The target, a bacterial enzyme of the catechol 2,3-dioxygenase-like lactoylglutathione lyase family: MATRFHHVNFTAKDVSDLSAFYQDVLELEQTFYGGHGEDSSDQIKDRGYGGDVTFLTDGSTEMHLATLDLNVAFKTGKGVNPLGLRGHIAFRTDDISSVKKRLTERDIPYADYGQWAIKGWDQIFFQDPEGNIVEVHQVDAETARG

The starting design, a minibinder of 68 residues: MTLRQLKIYLRWTRLDIEYAKGRIRSLRDHPEYYYSVDVPEWSREVRDYLRKLQEYERELEEEIRRLQ

The predicted pose of the binder on its target:
């Protein structure tokens, strides 16, 4: 199955300020398709993420700016924190089961967050051999962001 | 988890520990870089995070010992 680059994620104590920085300095544009309006706040806190996500674009690729949460891996019992002090690079696949299988066959652990931060995205996270945090997700078309 | 997976998680946790230590140093030595945050509060939060990472590191080390 094809795997495609999808976005880069950076974390911030203040997402609005970081968004303004990238819009002012690099002239990136905020997209309307990825907003987490008011509905994302308290309803997902007990699932490990209650922060904001802002989506920026250059017209081709997305940058996701997300509220930093140093405790999300501890709260969920997962071994990888995708919203910690460093962000992550993300890929989309049409067959996440095969990605999981290849990781398992190589005895490489991954944190399976399931449908967590973005509606309809089944997400896993792991580190590459140099310690970069990698997201792989698959979109469930029936439950995808509506 | 397998012994190999535990060793990988231990390596990953140690990398996270180094990032936390680096952020603590940066907040101490260059607070001006963090113009959008309350630096004393943020430093306290990162130090608390470092403590939790070190607790997890010890748990992984103990589990690895049990399997060896």
């Amino acid at each position: 199955m094809a795997t495609r680059f999808h976005h880069v994620n950076f974390t911030a104590k203040d997402v609005s300020d970081l968004s303004a920085f990238y819009q002012d300095v690099l002239e990136l544009e905020q997209t309307f398709y990825g907003g987490h309006g008011e509905d994302s706040s308290d309803q997902i806190k007990d699932r490990g993420y209650g922060g904001d996500v802002t989506f920026l674009t250059d017209g081709s690729t997305e940058m996701h700016l997300a509220t930093l949460d140093l405790n999300v891996a501890f709260k969920t019992g997962k071994g990888v924190n995708p919203l910690g002090l460093r962000g992550h690079i993300a890929f989309r696949t049409d067959d996440i089961s095969s990605v999981k299988k290849r990781l398992t066959e190589r005895d490489i652990p991954y944190a399976d967050y399931g449908q967590w931060a973005i509606k309809g995205w089944d997400q896993i996270f792991f580190q590459d051999p140099e310690g970069n945090i990698v997201e792989v997700h698959q979109v469930d078309a029936e439950t995808a962001r509506g | 988890m397998t012994l190999r997976q535990l060793k990988i998680y231990l390596r990953w946790t140690r990398l996270d520990i180094e990032y936390a230590k680096g952020r603590i140093r940066s907040l101490r030595d260059h607070p001006e870089y963090y113009y959008s945050v309350d630096v004393p509060e943020w430093s306290r939060e990162v130090r608390d995070y470092l403590r939790k990472l070190q607790e997890y590191e010890r748990e992984l080390e103990e589990e690895i010992r049990r399997l060896q």

The site is made largely of target loops, with help from neighbouring helices and strands. The binder's first helix runs from the target's Asp107, across its Pro109, Val80 and Gln127, to its Arg86 and Leu85. Along the way, binder Trp12 lies on a mostly nonpolar surface and binder Asp16 forms a salt bridge with that arginine. The second helix covers a hydrophobic patch made of target Leu68, Leu70, Phe74 and Leu85, with polar contacts to target Lys13 and Asn71.

All structures and outcomes here come from computation, and none has been measured. Each mutant is compared with its parent, the best design up to that point.

We begin with binder alanine 20 to methionine, which is predicted to bind more weakly. Ala20, on the first helix, only grazes target Leu85. The mutant cannot be placed reliably on the target, so its contacts are unknown, but one reading is that a long side chain has too little room here.

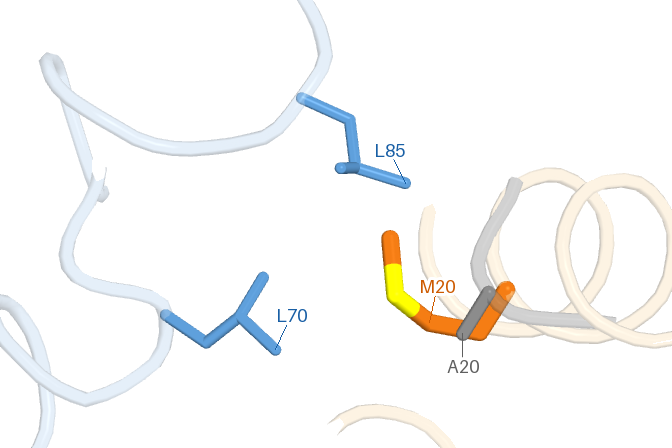
Alanine 20 to methionine beside target Leu70 and Leu85, with the old side chain in gray, the new one in orange and target residues in blue. Here and below, any dashes link polar atoms that lie close in one sampled model; some don't hold up in repeat predictions, and the text doesn't count them.

Glutamine 5 to lysine, together with valine 37 to isoleucine, comes out behind in the prediction. In the parent, Gln5 on the first helix hydrogen bonds to target Asp107 and rests against target Pro109, while the loop residue Val37 touches target Lys13. A lysine near an aspartate looks attractive on paper, but the model finds no dependable arrangement for this mutant, and we cannot say which mutation is responsible.

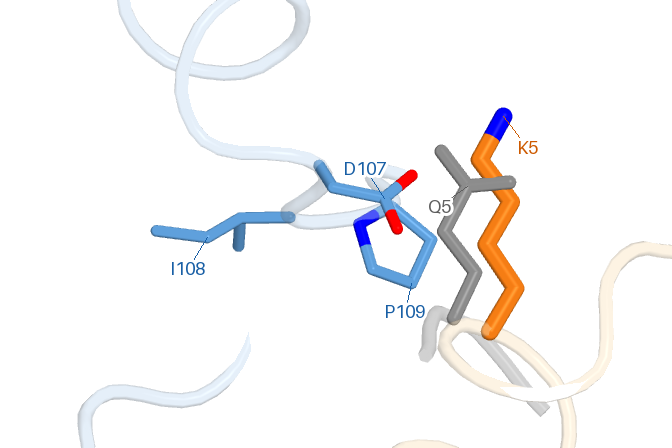
Glutamine 5 to lysine, with target Asp107, Ile108 and Pro109.

Leucine 53 to phenylalanine underperforms in silico. Leu53, on the second helix, sits against target Phe74. Two aromatic rings can pack well, but a rigid ring may not fit where a branched leucine does. The mutant's placement is too uncertain to check that idea.

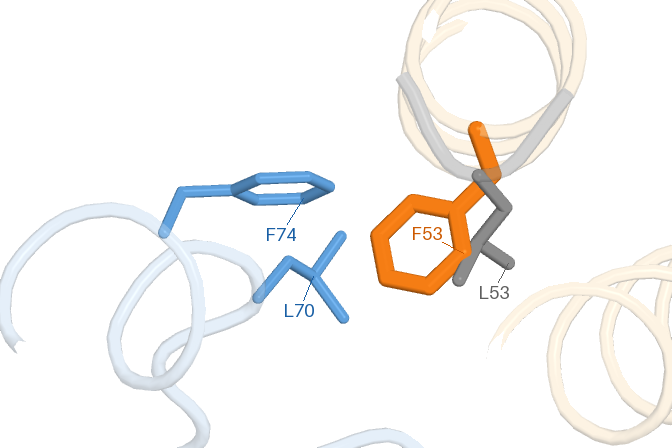
Leucine 53 to phenylalanine, near target Leu70 and Phe74.

Arginine 23 to lysine with valine 37 to aspartate leaves the prediction about level, so the parent stays. On the first helix, Lys23 still leans on target Leu85 but lacks the arginine's hydrogen bond to that residue's backbone. Asp37 gives up the valine's contact with target Lys13. Elsewhere, binder Tyr35 picks up target Phe21 while some other contacts fade, so gains and losses may offset each other.

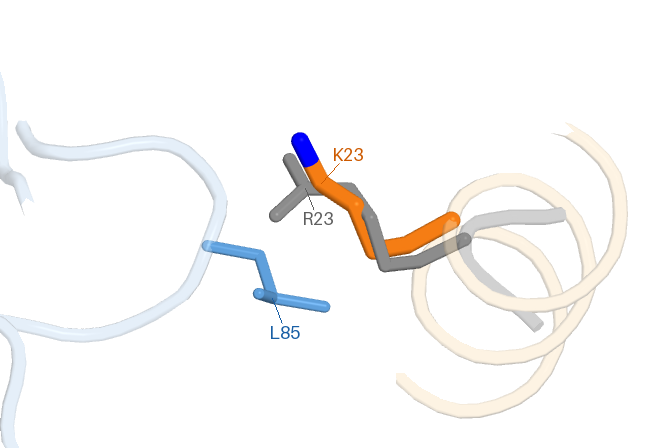
Arginine 23 to lysine, next to target Leu85.

With leucine 15 to phenylalanine, the modelled interface improves. Leu15, on the first helix, hardly reaches target Gln127 and Gly131, whereas the ring lies against target Glu130 and Gly131. Glycine leaves the backbone exposed, which plausibly gives a flat ring a good surface to cover. The backbone of binder Trp12 also gains a hydrogen bond to target Gln127. This mutant becomes the parent.

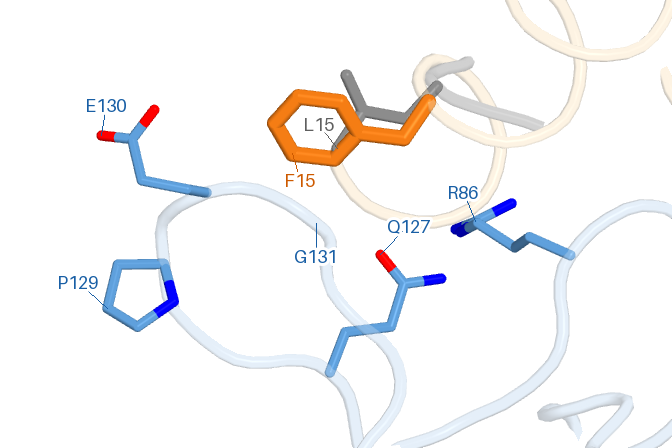
Leucine 15 to phenylalanine, among target Arg86, Gln127, Pro129, Glu130 and Gly131.

Aspartate 16 to alanine is predicted to bind far more weakly. The salt bridge to target Arg86 disappears, leaving a methyl group that scarcely meets the arginine. Hydrogen bonds from binder Gln5, Trp12 and Arg23 go as well. Losses spread so widely suggest that the charge pair helps seat the whole first helix.

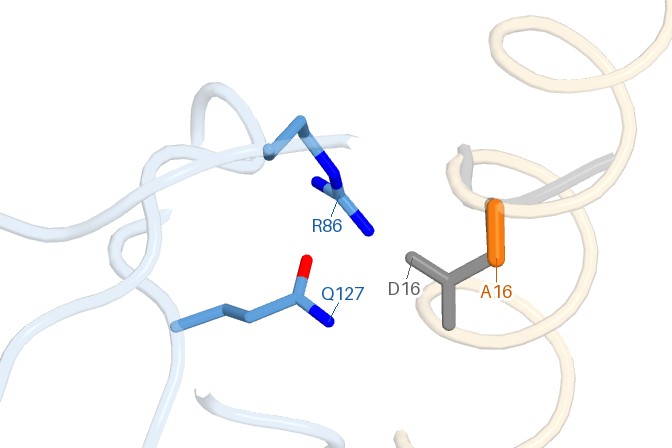
Aspartate 16 to alanine, with target Arg86 and Gln127.

Glutamine 5 to aspartate makes the design less likely to bind, by the model. Gln5 contacts target Asp107 and Pro109, but Asp5 finds no lasting partner, and binder Thr2 and Arg4 lose their hydrogen bonds to the same stretch of target. A likely cause is repulsion between the new carboxylate and target Asp107, pushing the start of the helix away.

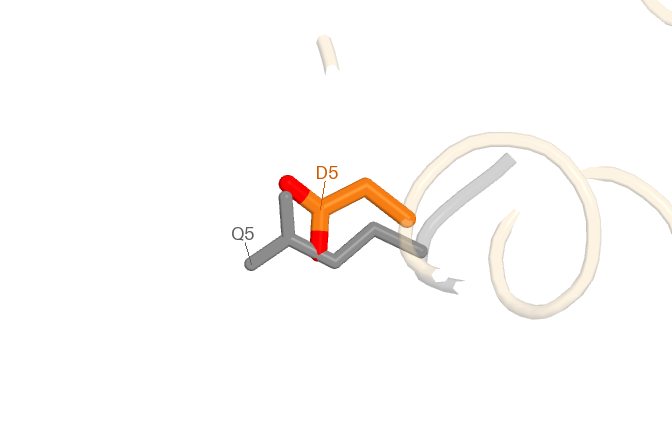
Glutamine 5 to aspartate, with the old binder laid onto the new pose and no target residue close enough to draw.

Aspartate 16 to glutamine comes out behind in the prediction. The amide hydrogen bonds to target Gln127 in place of the salt bridge with target Arg86, and the backbone of binder Trp12 loses its own bond to Gln127. Taken with the alanine mutant, this suggests that a neutral polar group only partly replaces the negative charge.

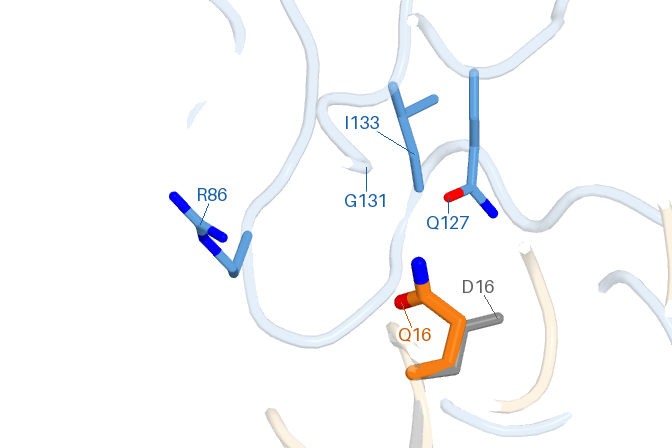
Aspartate 16 to glutamine, amid target Arg86, Gln127, Gly131 and Ile133.

Tyrosine 49 to phenylalanine performs about as well as the parent in silico and is not kept. This ring on the second helix still covers target Leu70 and Phe74, although its contact with target Leu85 lapses. The ring seems to do most of the work, with little help from the hydroxyl.

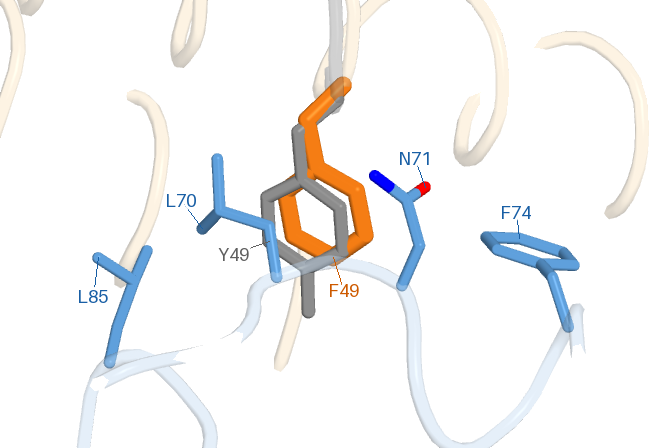
Tyrosine 49 to phenylalanine, with target Leu70, Asn71, Phe74 and Leu85.

On changing arginine 11 to tyrosine, the modelled interface deteriorates. Arg11 reaches from the first helix to hydrogen bond with the backbone of target Pro129, which the tyrosine merely brushes. The bond from binder Gln5 to target Asp107 is also lost. A long, flexible donor probably reaches that backbone carbonyl more easily than a stiff ring can.

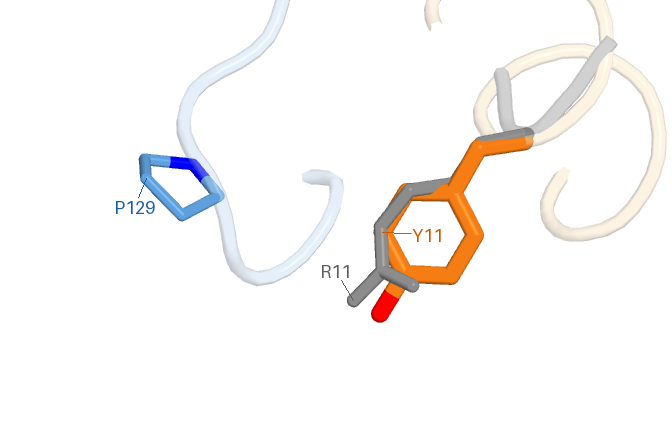
Arginine 11 to tyrosine, beside target Pro129.

Tyrosine 9 to methionine is predicted to bind more tightly, and Met9 joins Phe15 in the parent. From the first helix, both side chains lie against target Gly79 and Pro109. The flexible methionine may fit that surface more closely, but the contacts do not explain the gain. Indeed, binder Thr2, Arg4 and Gln5 lose their hydrogen bonds around target Arg106 and Asp107, so those bonds appear dispensable.

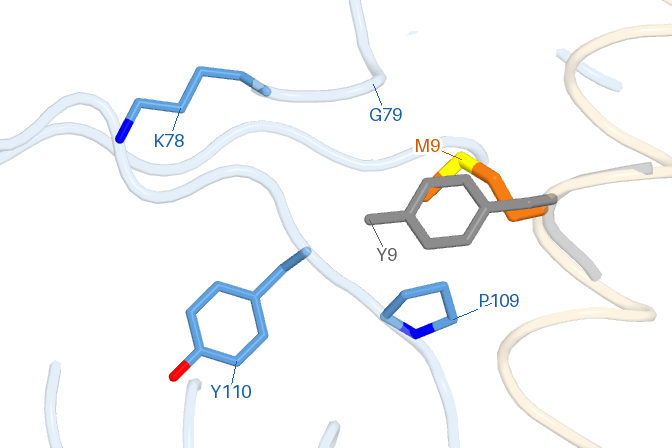
Tyrosine 9 to methionine, near target Lys78, Gly79, Pro109 and Tyr110.

Arginine 23 to phenylalanine underperforms in silico. In this parent Arg23 simply rests on target Leu85, and so does the phenylalanine. Farther off, binder Arg4 gains a salt bridge with target Asp107 and binder Ile8 loses touch with target Ile108. These shifts offer no clear explanation, though they warn us that a leucine neighbour does not always call for a more hydrophobic residue.

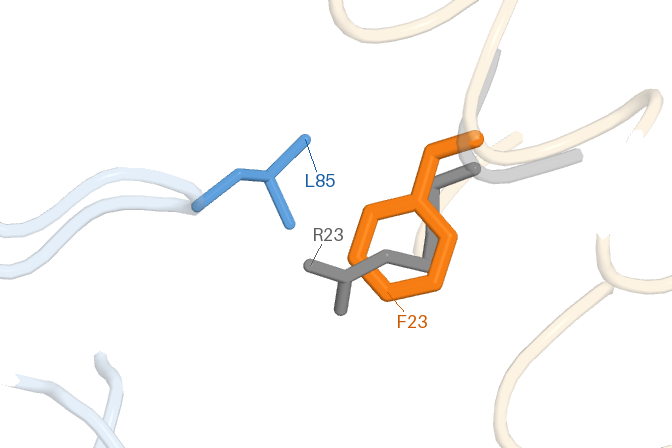
Arginine 23 to phenylalanine, with target Leu85.

A mutant combining threonine 2 to tyrosine and tyrosine 19 to aspartate is less likely to bind, by the model. Position 2, in the opening loop, loses its faint contact with target Asp107. Position 19, on the first helix, trades ring packing against target Arg86 for a salt bridge, while binder Ile8 and Trp12 part from target Ile108 and binder Met9 from target Gly79. Since binder Asp16 already offers that arginine a charge, another acid may add little, but the two mutations cannot be judged separately.

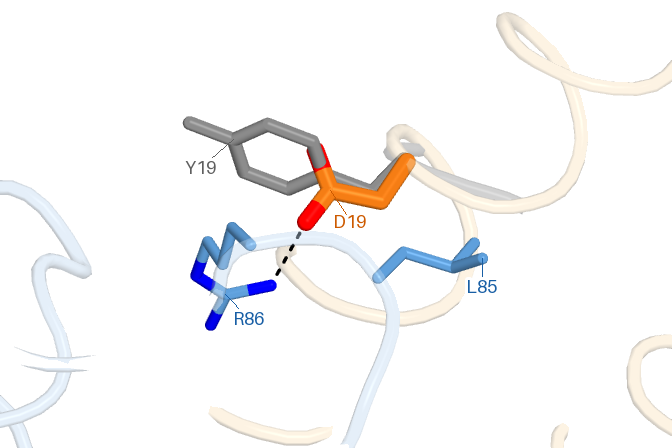
Tyrosine 19 to aspartate, alongside target Leu85 and Arg86.

Tryptophan 12 to tyrosine with tryptophan 42 to phenylalanine comes out ahead in the prediction, and both are carried forward. Tyr12 keeps the packing against target Val80, Pro109 and Gln127 and gives up target Ile108 and Phe126. It adds hydrogen bonds to the backbones of target Pro109 and Gln127, and its own backbone also bonds to that glutamine.

On the second helix, the smaller Phe42 retains target Lys13 and Leu68 but no longer reaches Leu70 or Leu85. Binder Arg4 also gains a salt bridge with target Asp107. A ring tipped with a hydroxyl seems well suited to a nonpolar surface edged by backbone groups, although the gain belongs to the pair of mutations.

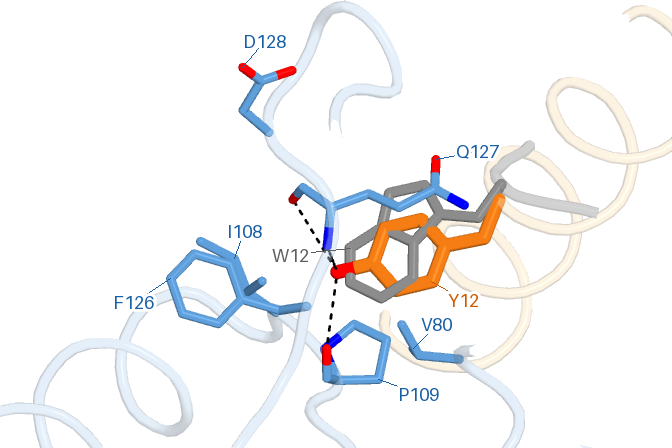
Tryptophan 12 to tyrosine, among target Val80, Ile108, Pro109, Phe126, Gln127 and Asp128.

Glutamine 54 to glutamate makes no real difference to the prediction, and the parent is retained. Neither side chain at this position on the second helix has a persistent contact with the target, so the added charge presumably has little to act on.

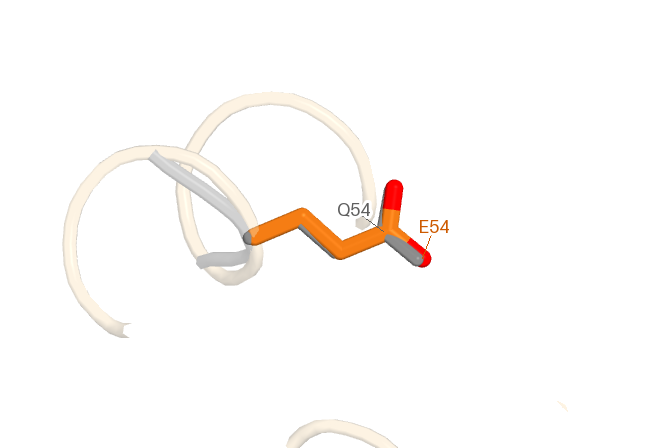
Glutamine 54 to glutamate, with no target residue near enough to draw.

Arginine 23 to phenylalanine, now made in the parent carrying Tyr12 and Phe42, is predicted to bind far more weakly. Once again both residues lie against target Leu85, and the contacts leave the result unexplained. Because lysine is tolerated here in a double mutant, a flexible, positively charged side chain may be what matters.

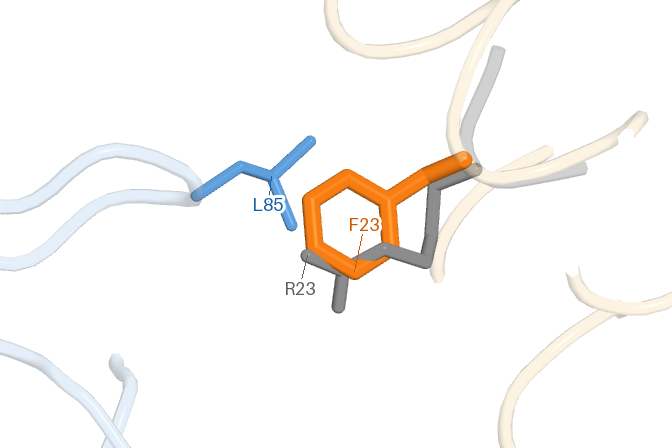
Arginine 23 to phenylalanine, again beside target Leu85.

With tyrosine 12 to tryptophan and phenylalanine 15 to leucine, the modelled interface deteriorates. Both mutations restore starting residues. Trp12 regains target Ile108 and Phe126 but lacks the tyrosine's hydrogen bonds, and Leu15 only skims target Gln127 and Gly131, losing the ring's packing against Glu130 and Gly131. Leucine has already fared worse than phenylalanine at position 15, so this does not isolate the value of Tyr12.

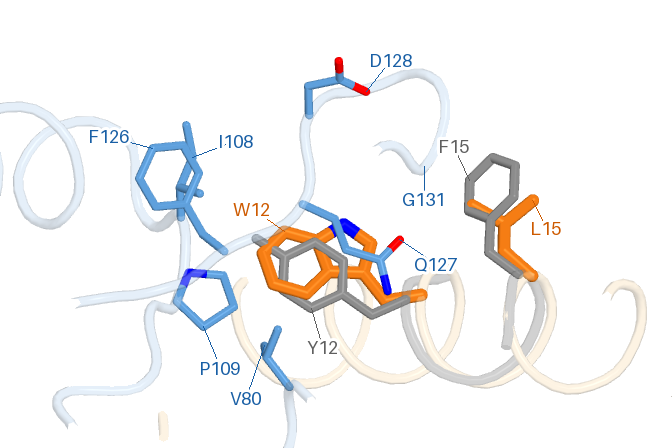
Tyrosine 12 to tryptophan and phenylalanine 15 to leucine, with target residues including Val80, Pro109, Gln127 and Gly131.

Lysine 52 to histidine roughly ties with the parent in silico and is not adopted. On the second helix, His52 stays against target Phe74 but loses the lysine's hydrogen bond to target Asn71. Binder Tyr56 now meets Phe74 too, while binder Tyr49 leaves target Leu85, in what looks like an even exchange.

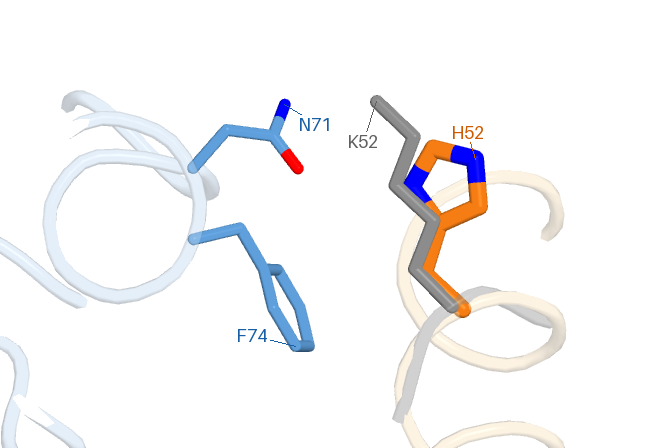
Lysine 52 to histidine, near target Asn71 and Phe74.

Arginine 4 to lysine is about as likely to bind as the parent, by the model, so Arg4 stays. At the start of the first helix, the lysine still touches target Asp107 but does not form the arginine's salt bridge. Either that bridge contributes little, or a nearby positive charge is enough.

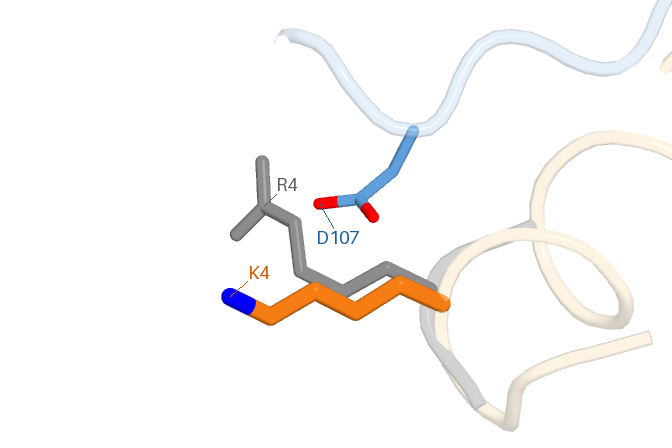
Arginine 4 to lysine, next to target Asp107.

The best design overall carries tyrosine 9 to methionine, tryptophan 12 to tyrosine, leucine 15 to phenylalanine and tryptophan 42 to phenylalanine. It comes out far ahead of the starting design in the prediction, and its interface is modelled with confidence.

Its sequence: MTLRQLKIMLRYTRFDIEYAKGRIRSLRDHPEYYYSVDVPEFSREVRDYLRKLQEYERELEEEIRRLQ

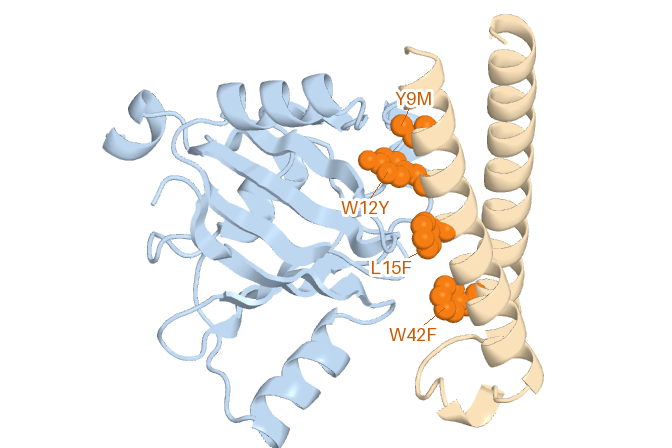
The whole final complex, with the target in pale blue, the binder in pale orange and the side chains that differ from the start as orange spheres.

On the binder's first helix, the predictions favor an aspartate at position 16 to pair with target Arg86, and a phenylalanine at 15 to cover target Glu130 and Gly131. They prefer methionine to tyrosine at 9, against target Gly79 and Pro109. They also favor a tyrosine at 12, which both packs and hydrogen bonds to the target backbone, at least when accompanied by phenylalanine at 42. On the second helix, Phe42, Tyr49 and Leu53 cover the target's hydrophobic patch, and Glu45 pairs with target Lys13. There is some freedom at binder positions 4, 49, 52 and 54, where lysine, phenylalanine, histidine and glutamate, respectively, make little difference.

The predictions argue against removing the binder's charge at 16, placing an acid at 5 near target Asp107, replacing its Arg11 or Arg23 with an aromatic residue, and adding bulk at 20 or 53. Keeping the ring of binder Tyr19 against target Arg86 also seems prudent, though that evidence comes from a double mutant. In the model, this target favors side chains matched to the local shape and charge, and extra hydrophobic bulk is not enough by itself.